A lone phenylalanine, set on a strand, supplies the only aromatic side chain at this site on the zinc finger CGNR domain-containing protein from Actinomycetes. Around it, strands and helices form the surface addressed by a 78-residue minibinder.

Target sequence: MPMSELASERYTDRIATGPLILVQEVLNTRAAGKPALDDLLSTPDSATSWLSGALDEWSRRTGAEAPAIEVDEPGLVRLQQLRASLQMTVSGAVRDAPVRSAPKGVSGALEVRIDGDGVFSVAPRGKDVAWVVAAVLNEITNAQLTGTWRRLKMCRNRVCSVAFYDGTNPNNGVWHDVRICGNAVNLRASRQRPAATRA

Starting binder: VVVRLTISLGPSRPVARLSRRIFAARRDGDSDEFDRLFDELRRRAAAALRRRRRRDGDDDADGDYYFYLFIKLLRLRR

Co-folded model of the target and the binder:
């Protein structure tokens, strides 16, 4: 398993175990963390390369096929818009409510198929980036239904903002990495308090 | 049969409110509330499907989402 294929692995080992990885991946394409790494959505080529790996992993986890995706300049802008909207949603106060400041232009097309035995299936529809947007929205709904959506979080360290998956039963983690962000923020807060209040 | 839908990250307030209540009822194991909300969702999904079959071509983003959510939940109840 190549460690460098996923955007999230650049920053954290707190990785979603199911298809929610696709959403986490979009969030972690940005220059996040300390030190910040390259923004993988900076060019069409970097985005295409990242997306190939992310969709391969999504396919392994779901058993579904993803089409080959080419990212062009309009597609890059659309991925950046999706990422920004997801940041607002995941970092917002109410995860299941409308995102108050996010653009409402993020939408995706799906097909519902009903076979002769009455079995329903839902698949993303669209070419290239349009397909990806639909897949992401579909996986958010799947995660809401399975109760895993609330486990995808943004690191509380505001200069970091890495997206991480809290797989622990209490689901009360707030740092993508306690050593990198938790200790640094706690040390700054401790140094700013008067000694009498700490005693 | 193939039904094509459009869904969005920021759905309208009625859609978001119903969705949030359903997700919460399911999470909390509140089966009476879940059943009530599922019946409401079923009614809205059925109405949306009937509107789609009409030839007037009205955009019904809320209806698409109600149908989508209903299908997802129907599979989970099996």
């Amino acid at each position: 398993m190549p460690m460098s294929e996923l955007a999230s692995e650049r920053y954290t080992d707190r990785i979603a175990t199911g298809p929610l990885i696709l959403v986490q991946e979009v969030l972690n394409t940005r220059a996040a963390g300390k030190p910040a790494l390259d923004d993988l959505l900076s060019t069409p080529d970097s985005a295409t390369s990242w997306l190939s790996g992310a969709l391969d992993e999504w396919s392994r986890r779901t058993g579904a096929e993803a089409p080959a995706i080419e990212v062009d300049e309009p597609g890059l802008v659309r991925l950046q818009q999706l990422r920004a909207s997801l940041q607002m949603t995941v970092s917002g106060a109410v995860r299941d409510a409308p995102v108050r400041s996010a653009p409402k232009g993020v939408s995706g097309a799906l097909e519902v198929r009903i076979d002769g035995d009455g079995v329903f299936s839902v698949a993303p529809r669209g070419k290239d980036v349009a397909w990806v947007v639909a897949a992401v929205l579909n996986e958010i709904t799947n995660a809401q239904l399975t109760g895993t959506w609330r486990r995808l979080k943004m690191c509380r360290n505001r200069v970091c903002s890495v997206a991480f998956y809290d797989g622990t039963n209490p689901n009360n983690g707030v740092w993508h990495d306690v050593r990198i962000c938790g200790n640094a923020v706690n040390l700054r807060a401790s140094r700013q308090r008067p000694a009498a209040t700490r005693a | 049969v193939v039904v094509r839908l459009t869904i969005s990250l920021g759905p309208s307030r009625p859609v978001a409110r119903l969705s949030r209540r359903i997700f919460a009822a399911r999470r909390d194991g509140d089966s009476d509330e879940f059943d009530r909300l599922f019946d409401e969702l079923r009614r809205r999904a059925a109405a949306a499907l009937r509107r789609r079959r009409r030839r007037d071509g009205d955009d019904d983003a809320d209806g698409d989402y109600y149908f989508y959510l209903f299908i997802k939940l129907l599979r989970l109840r099996r």

Nothing here was measured: the structures were predicted, and each effect on binding reflects a model's assessment of the interface.

The binder's first strand paired through its backbone with the target strand from Gly108 to Ile114. Its third helix lay against target Phe120, Thr141 and Leu145, and its first helix also reached Leu145. Each variant was compared with the template, the best design up to that point.

## Variant 1: positions 26 and 27

Changing arginine 26 to glutamate and arginine 27 to methionine, in the binder's first helix, sent computed binding down. Arg26 had donated a hydrogen bond to the backbone of target Leu145, which glutamate cannot do. Met27 gained contact with target Gly147, apparently too little to compensate.

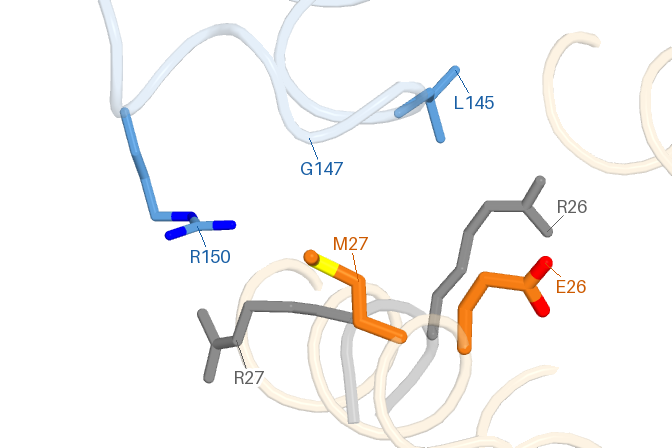
Arginine 26 to glutamate and arginine 27 to methionine, with old side chains gray, new ones orange, and target Leu145, Gly147 and Arg150 blue. In every panel, a dashed line is a polar contact in that particular model; the text follows the consensus of the predictions, so the two can differ.

## Variant 2: positions 4 and 71

With arginine 4 to lysine in the strand and isoleucine 71 to leucine in the third helix, the ranking held about level. Lys4 lost the salt bridge to target Glu111, suggesting that it was dispensable. Leu71 covered target Val112 and Phe120 as isoleucine had. The template stayed.

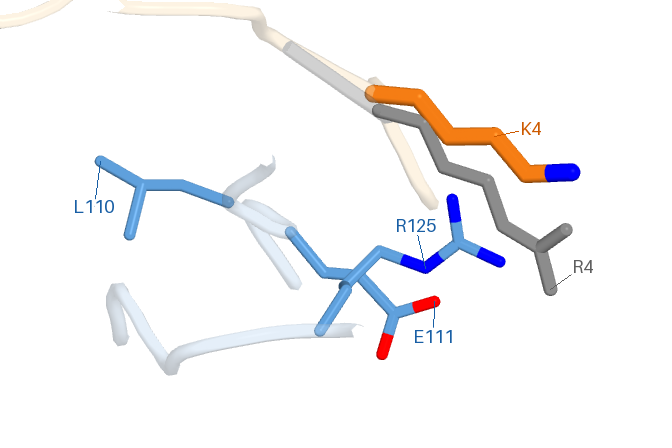
Arginine 4 to lysine, near target Glu111 and Arg125.

## Variant 3: positions 8 and 9

Serine 8 to tyrosine with leucine 9 to serine ranked far lower, and the binder could not be placed reliably. Ser8 had touched target Ser107, while Leu9, in the following loop, had nestled among target Ser85, Leu86, Val106 and Leu137. A small polar serine probably could not fill that largely hydrophobic pocket.

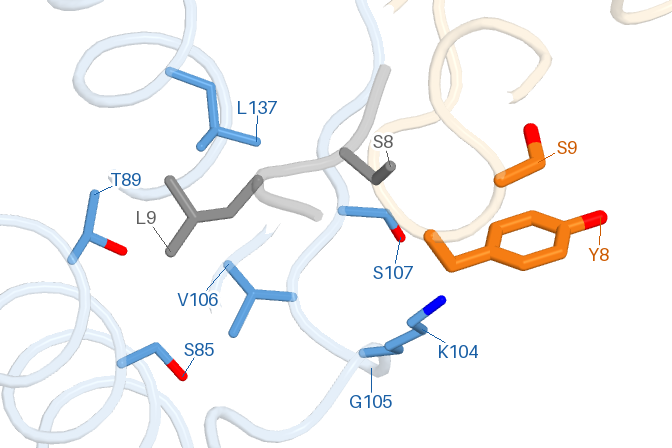
Serine 8 to tyrosine and leucine 9 to serine, overlaid on the earlier pose near target Val106, Ser107 and Leu137.

## Variant 4: positions 23 and 69

Computed binding went down sharply with phenylalanine 23 to arginine and leucine 69 to isoleucine. Phe23 had covered target Gln144 and Leu145, but arginine reached only Leu145, which Ile69 also contacted. Hydrogen bonds from binder Arg26, Tyr68 and Lys72 vanished or shifted, so losing the ring may have unsettled both helices.

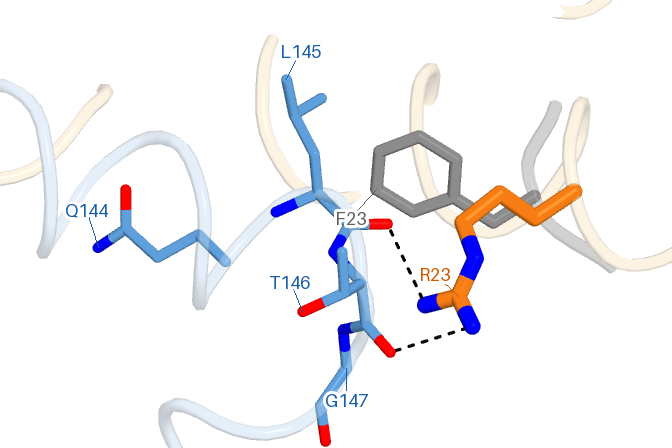
Phenylalanine 23 to arginine near target Gln144 and Leu145, with the old binder overlaid on the new pose.

## Variant 5: positions 69 and 75

Two third-helix substitutions, leucine 69 to glutamine and arginine 75 to glutamine, ranked lower. Gln75 kept arginine's contacts with target Phe120, and position 69 remained peripheral. The cost may have been indirect, since binder Tyr68 lost its hydrogen bond to target Thr141, and Lys72 its bond to Asn138.

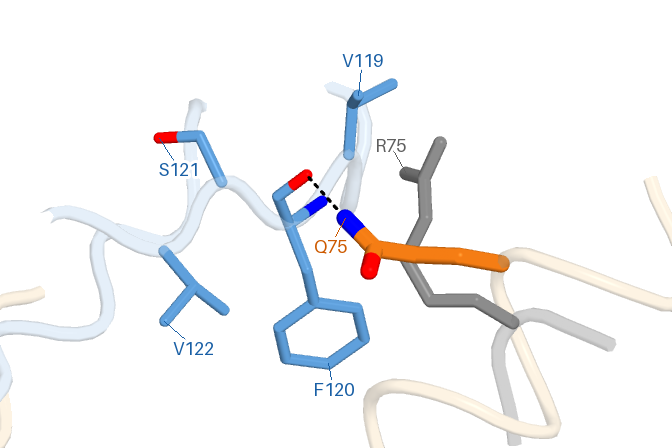
Arginine 75 to glutamine, beside target Phe120.

## Variant 6: positions 5 and 26

Leucine 5 to alanine, paired with arginine 26 to glutamate, drove computed binding far down and left the pose uncertain. Leu5 had rested on target Val112, and alanine may be too small for this hydrophobic strand face. Glu26 had already featured in a lower-ranked variant, so it may have contributed.

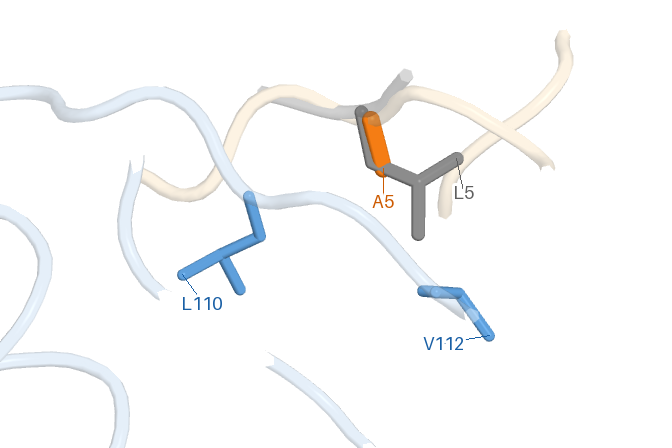
Leucine 5 to alanine, opposite target Leu110 and Val112.

## Variant 7: positions 11 and 75

The variant with proline 11 to isoleucine and arginine 75 to tyrosine ranked much lower, without a dependable pose. Pro11 had only grazed the target but may have shaped the binder's loop. Arg75 had hydrogen-bonded to the backbone of target Phe120, a link that a rigid ring might struggle to keep.

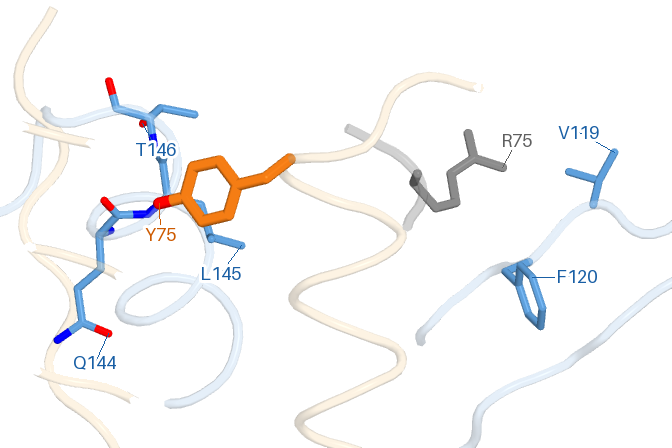
Arginine 75 to tyrosine, overlaid on the earlier pose near target Val119 and Phe120.

## Variant 8: positions 4 and 20

After arginine 4 to tyrosine and arginine 20 to lysine, computed binding went down steeply and no convincing complex emerged. Arg20 had no lasting target contact, which points toward position 4. Lysine had been tolerated there, so a flexible, positive side chain may suit the surface by target Glu111 better than a ring.

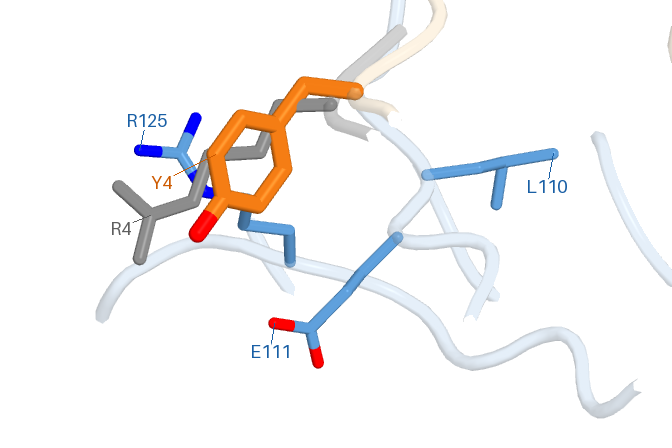
Arginine 4 to tyrosine, near target Glu111 and Arg125.

## Variant 9: positions 7 and 23

Isoleucine 7 to valine and phenylalanine 23 to glutamine together ranked lower. Val7 still met target Leu110 and Leu137, though with one carbon fewer. Gln23 kept target Gln144 but lost Leu145. Both substitutions plausibly reduced hydrophobic burial.

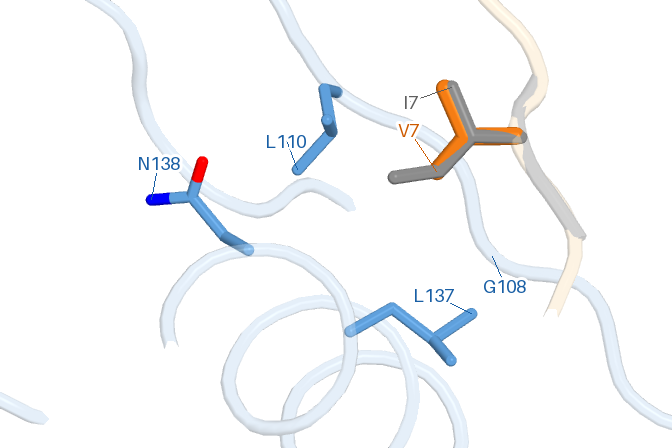
Isoleucine 7 to valine, against target Leu110 and Leu137.

## Variant 10: positions 5 and 72

Leucine 5 to phenylalanine plus lysine 72 to aspartate took computed binding far down, with the binder's placement unresolved. Lys72 had hydrogen-bonded to target Asn138 and Asn142 while lying along Leu145. Short, acidic aspartate is a poor stand-in, and Phe5 may have crowded the paired strands.

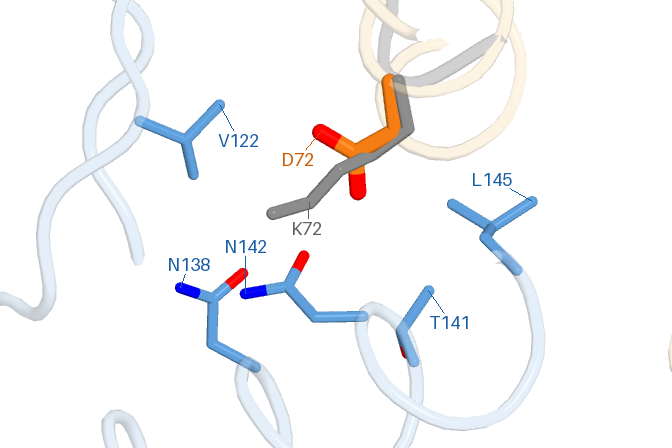
Lysine 72 to aspartate, overlaid on the earlier pose near target Asn138, Asn142 and Leu145.

## Variant 11: positions 5 and 74

With leucine 5 to valine and leucine 74 to valine, computed binding went up. Val5 kept its backbone hydrogen bond to target Leu110, and its side chain moved from Val112 onto Leu110. Val74 stayed on target Phe120. Valine's preference for strands may have helped at position 5, though neither substitution was tested alone. This became the template.

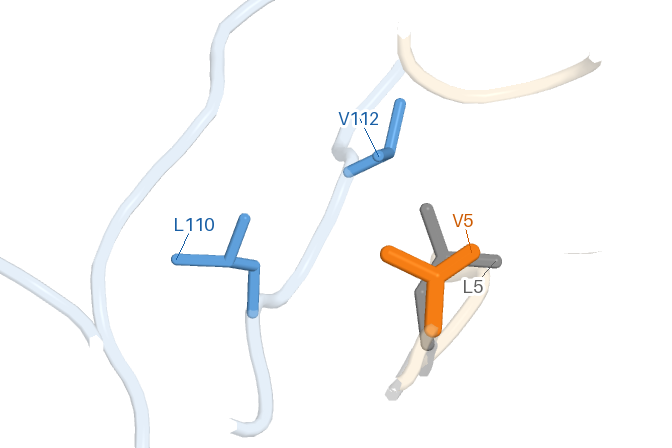
Leucine 5 to valine, opposite target Leu110 and Val112.

## Variant 12: positions 9 and 68

Leucine 9 to aspartate combined with tyrosine 68 to valine ranked far below the new template. Asp9 left the hydrophobic pocket for target Lys104 and Gly105. Val68 retained target Leu110 but lost Val122, Thr141 and the hydrogen bonds to Asn138 and Thr141. Tyrosine's ring and hydroxyl seem well matched to that mixed surface.

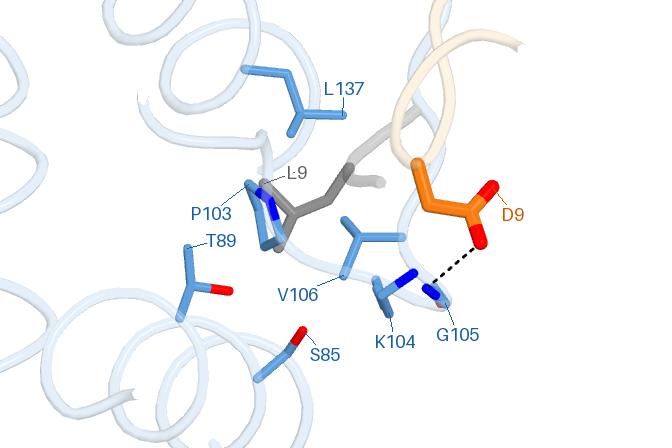
Leucine 9 to aspartate, near target Lys104, Gly105 and Val106.

## Variant 13: positions 72 and 74

Computed binding went down with lysine 72 to leucine and valine 74 to isoleucine. Leu72 lay against target Thr141, Asn142 and Leu145 but could not hydrogen-bond to the asparagines, and binder Tyr68 and Arg75 also lost hydrogen bonds. Ile74 remained on target Phe120. Extra packing apparently did not replace the polar contacts.

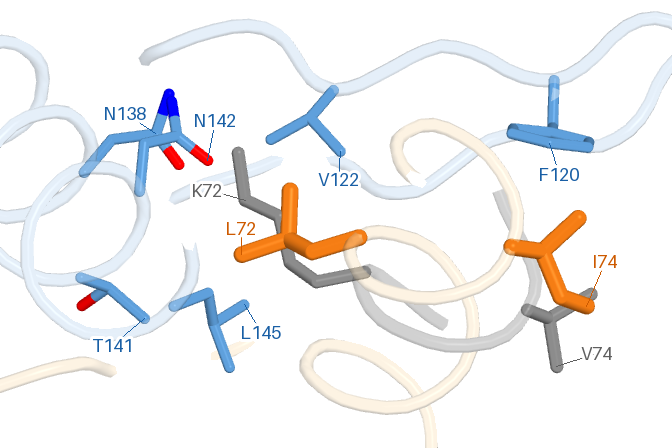
Lysine 72 to leucine and valine 74 to isoleucine, near target Phe120, Asn138 and Asn142.

## Variant 14: positions 2 and 4

Valine 2 to aspartate and arginine 4 to tryptophan, both in the strand, ranked much lower and gave no trustworthy pose. Val2 had lain against target Glu111 and Arg113. The substitutions added negative charge and removed positive charge near Glu111, which may have discouraged strand pairing.

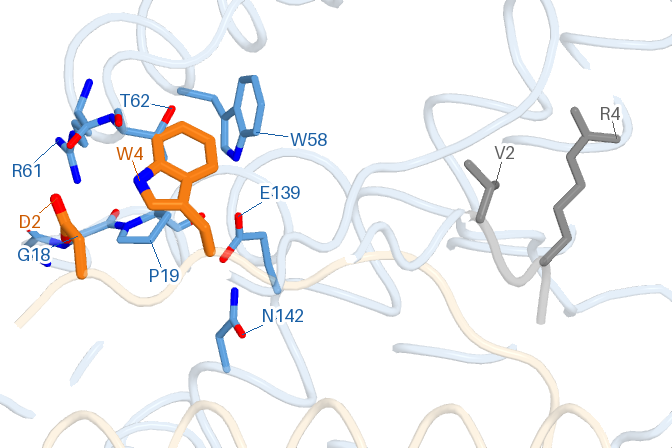
Valine 2 to aspartate and arginine 4 to tryptophan, overlaid on the earlier pose, with target residues including Trp58, Arg61 and Glu139.

## Variant 15: positions 5 and 7

Valine 5 to phenylalanine with isoleucine 7 to asparagine sent computed binding far down, leaving the docking in doubt. Both original residues had touched target Leu110, and Ile7 also Leu137. A bulky ring and a polar amide probably both fit this hydrophobic face poorly.

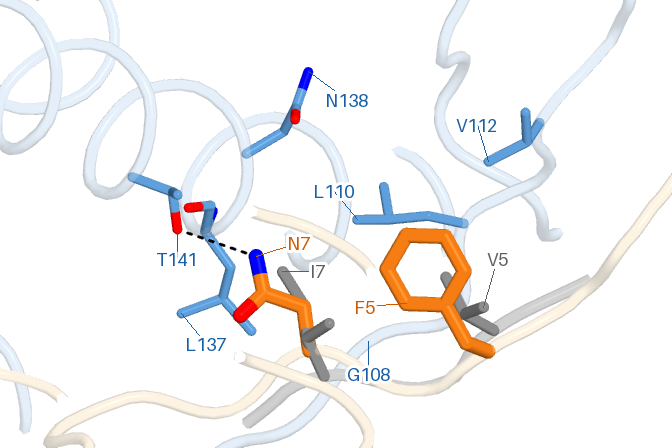
Valine 5 to phenylalanine and isoleucine 7 to asparagine, near target Leu110, Val112 and Leu137.

## Variant 16: positions 53 and 71

Arginine 53 to alanine with isoleucine 71 to valine ranked higher. Position 53, in the second helix, had no lasting target contact before or after, and Val71 still met target Val112 and Phe120. The contacts do not explain the gain. Both substitutions were carried into the template.

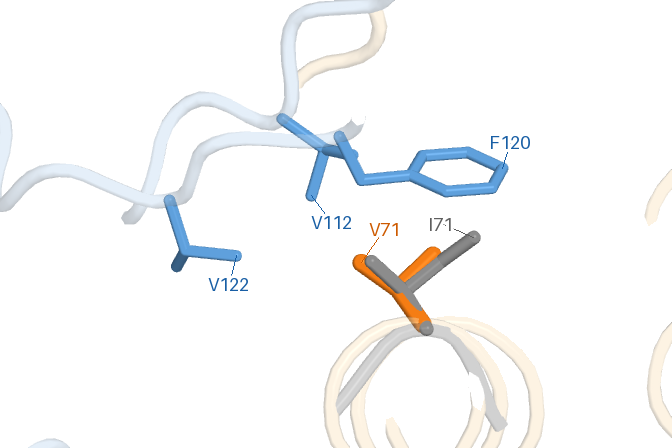
Isoleucine 71 to valine, beside target Val112 and Phe120.

## Variant 17: positions 7 and 15

Computed binding went down markedly with isoleucine 7 to valine and valine 15 to alanine. Val7 kept the same target partners, and first-helix position 15 stayed clear of the target. The contacts offer no explanation, though looser packing at the interface or within the binder is possible.

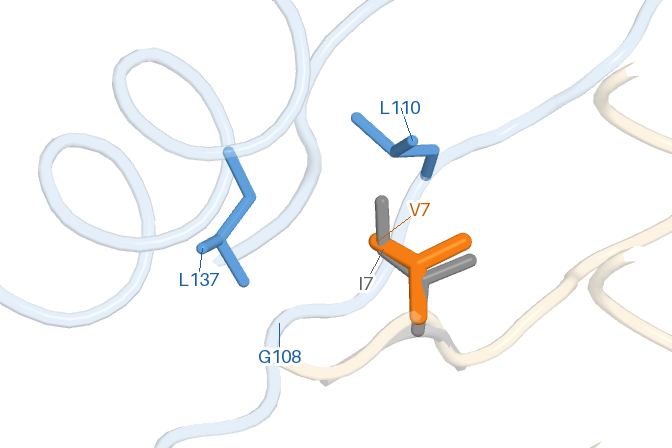
Isoleucine 7 to valine, near target Gly108, Leu110 and Leu137.

## Variant 18: positions 7 and 71

Isoleucine 7 to threonine and valine 71 to phenylalanine ranked far lower, with no reliable pose. Threonine would bring a hydroxyl against target Leu110 and Leu137. Phenylalanine may have been too large for the space by target Val112 and Phe120, which had accepted valine, isoleucine and leucine.

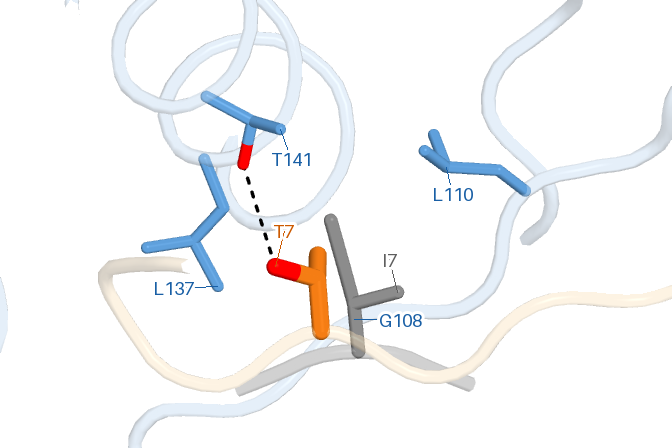
Isoleucine 7 to threonine, near target Leu110 and Leu137.

## What the target wants

Variant 16 was the best overall, ranking far above the start in computed binding, with a confidently predicted interface. It carried leucine 5 to valine, arginine 53 to alanine, isoleucine 71 to valine and leucine 74 to valine.

Final binder: VVVRVTISLGPSRPVARLSRRIFAARRDGDSDEFDRLFDELRRRAAAALRRRARRDGDDDADGDYYFYLFVKLVRLRR

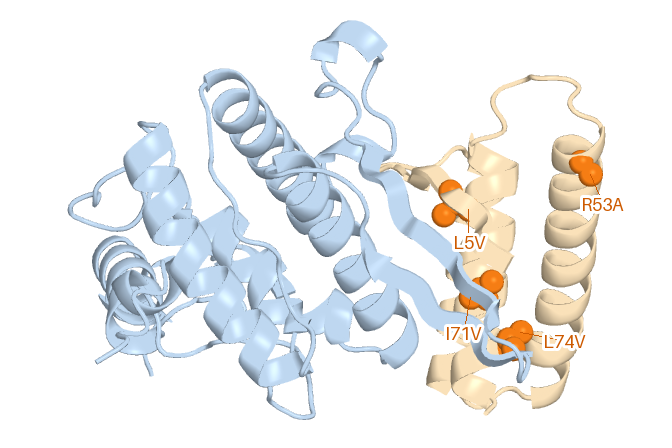
The final complex, with the target pale blue, the binder pale orange and the substituted side chains as orange spheres.

Because substitutions came in pairs, individual preferences remain inferences. The predictions favored a binder strand paired with target Gly108 to Ile114, with Val5 and Ile7 against target Leu110 and Leu9 in the pocket by Leu86, Val106 and Leu137. Binder position 4 suited arginine or lysine.

In the binder's helices, they favored compact aliphatic residues at 71 and 74 against target Phe120, and Tyr68 and Lys72 for hydrogen bonds to target Asn138, Thr141 and Asn142. Binder Phe23 and Arg26 were best kept by target Leu145, and Arg75 by Phe120.

The predictions argued against aromatic rings at binder positions 4, 5, 71 and 75, smaller or polar residues at 7 and 9, polar replacements at 23, and acids at 2, 26 and 72.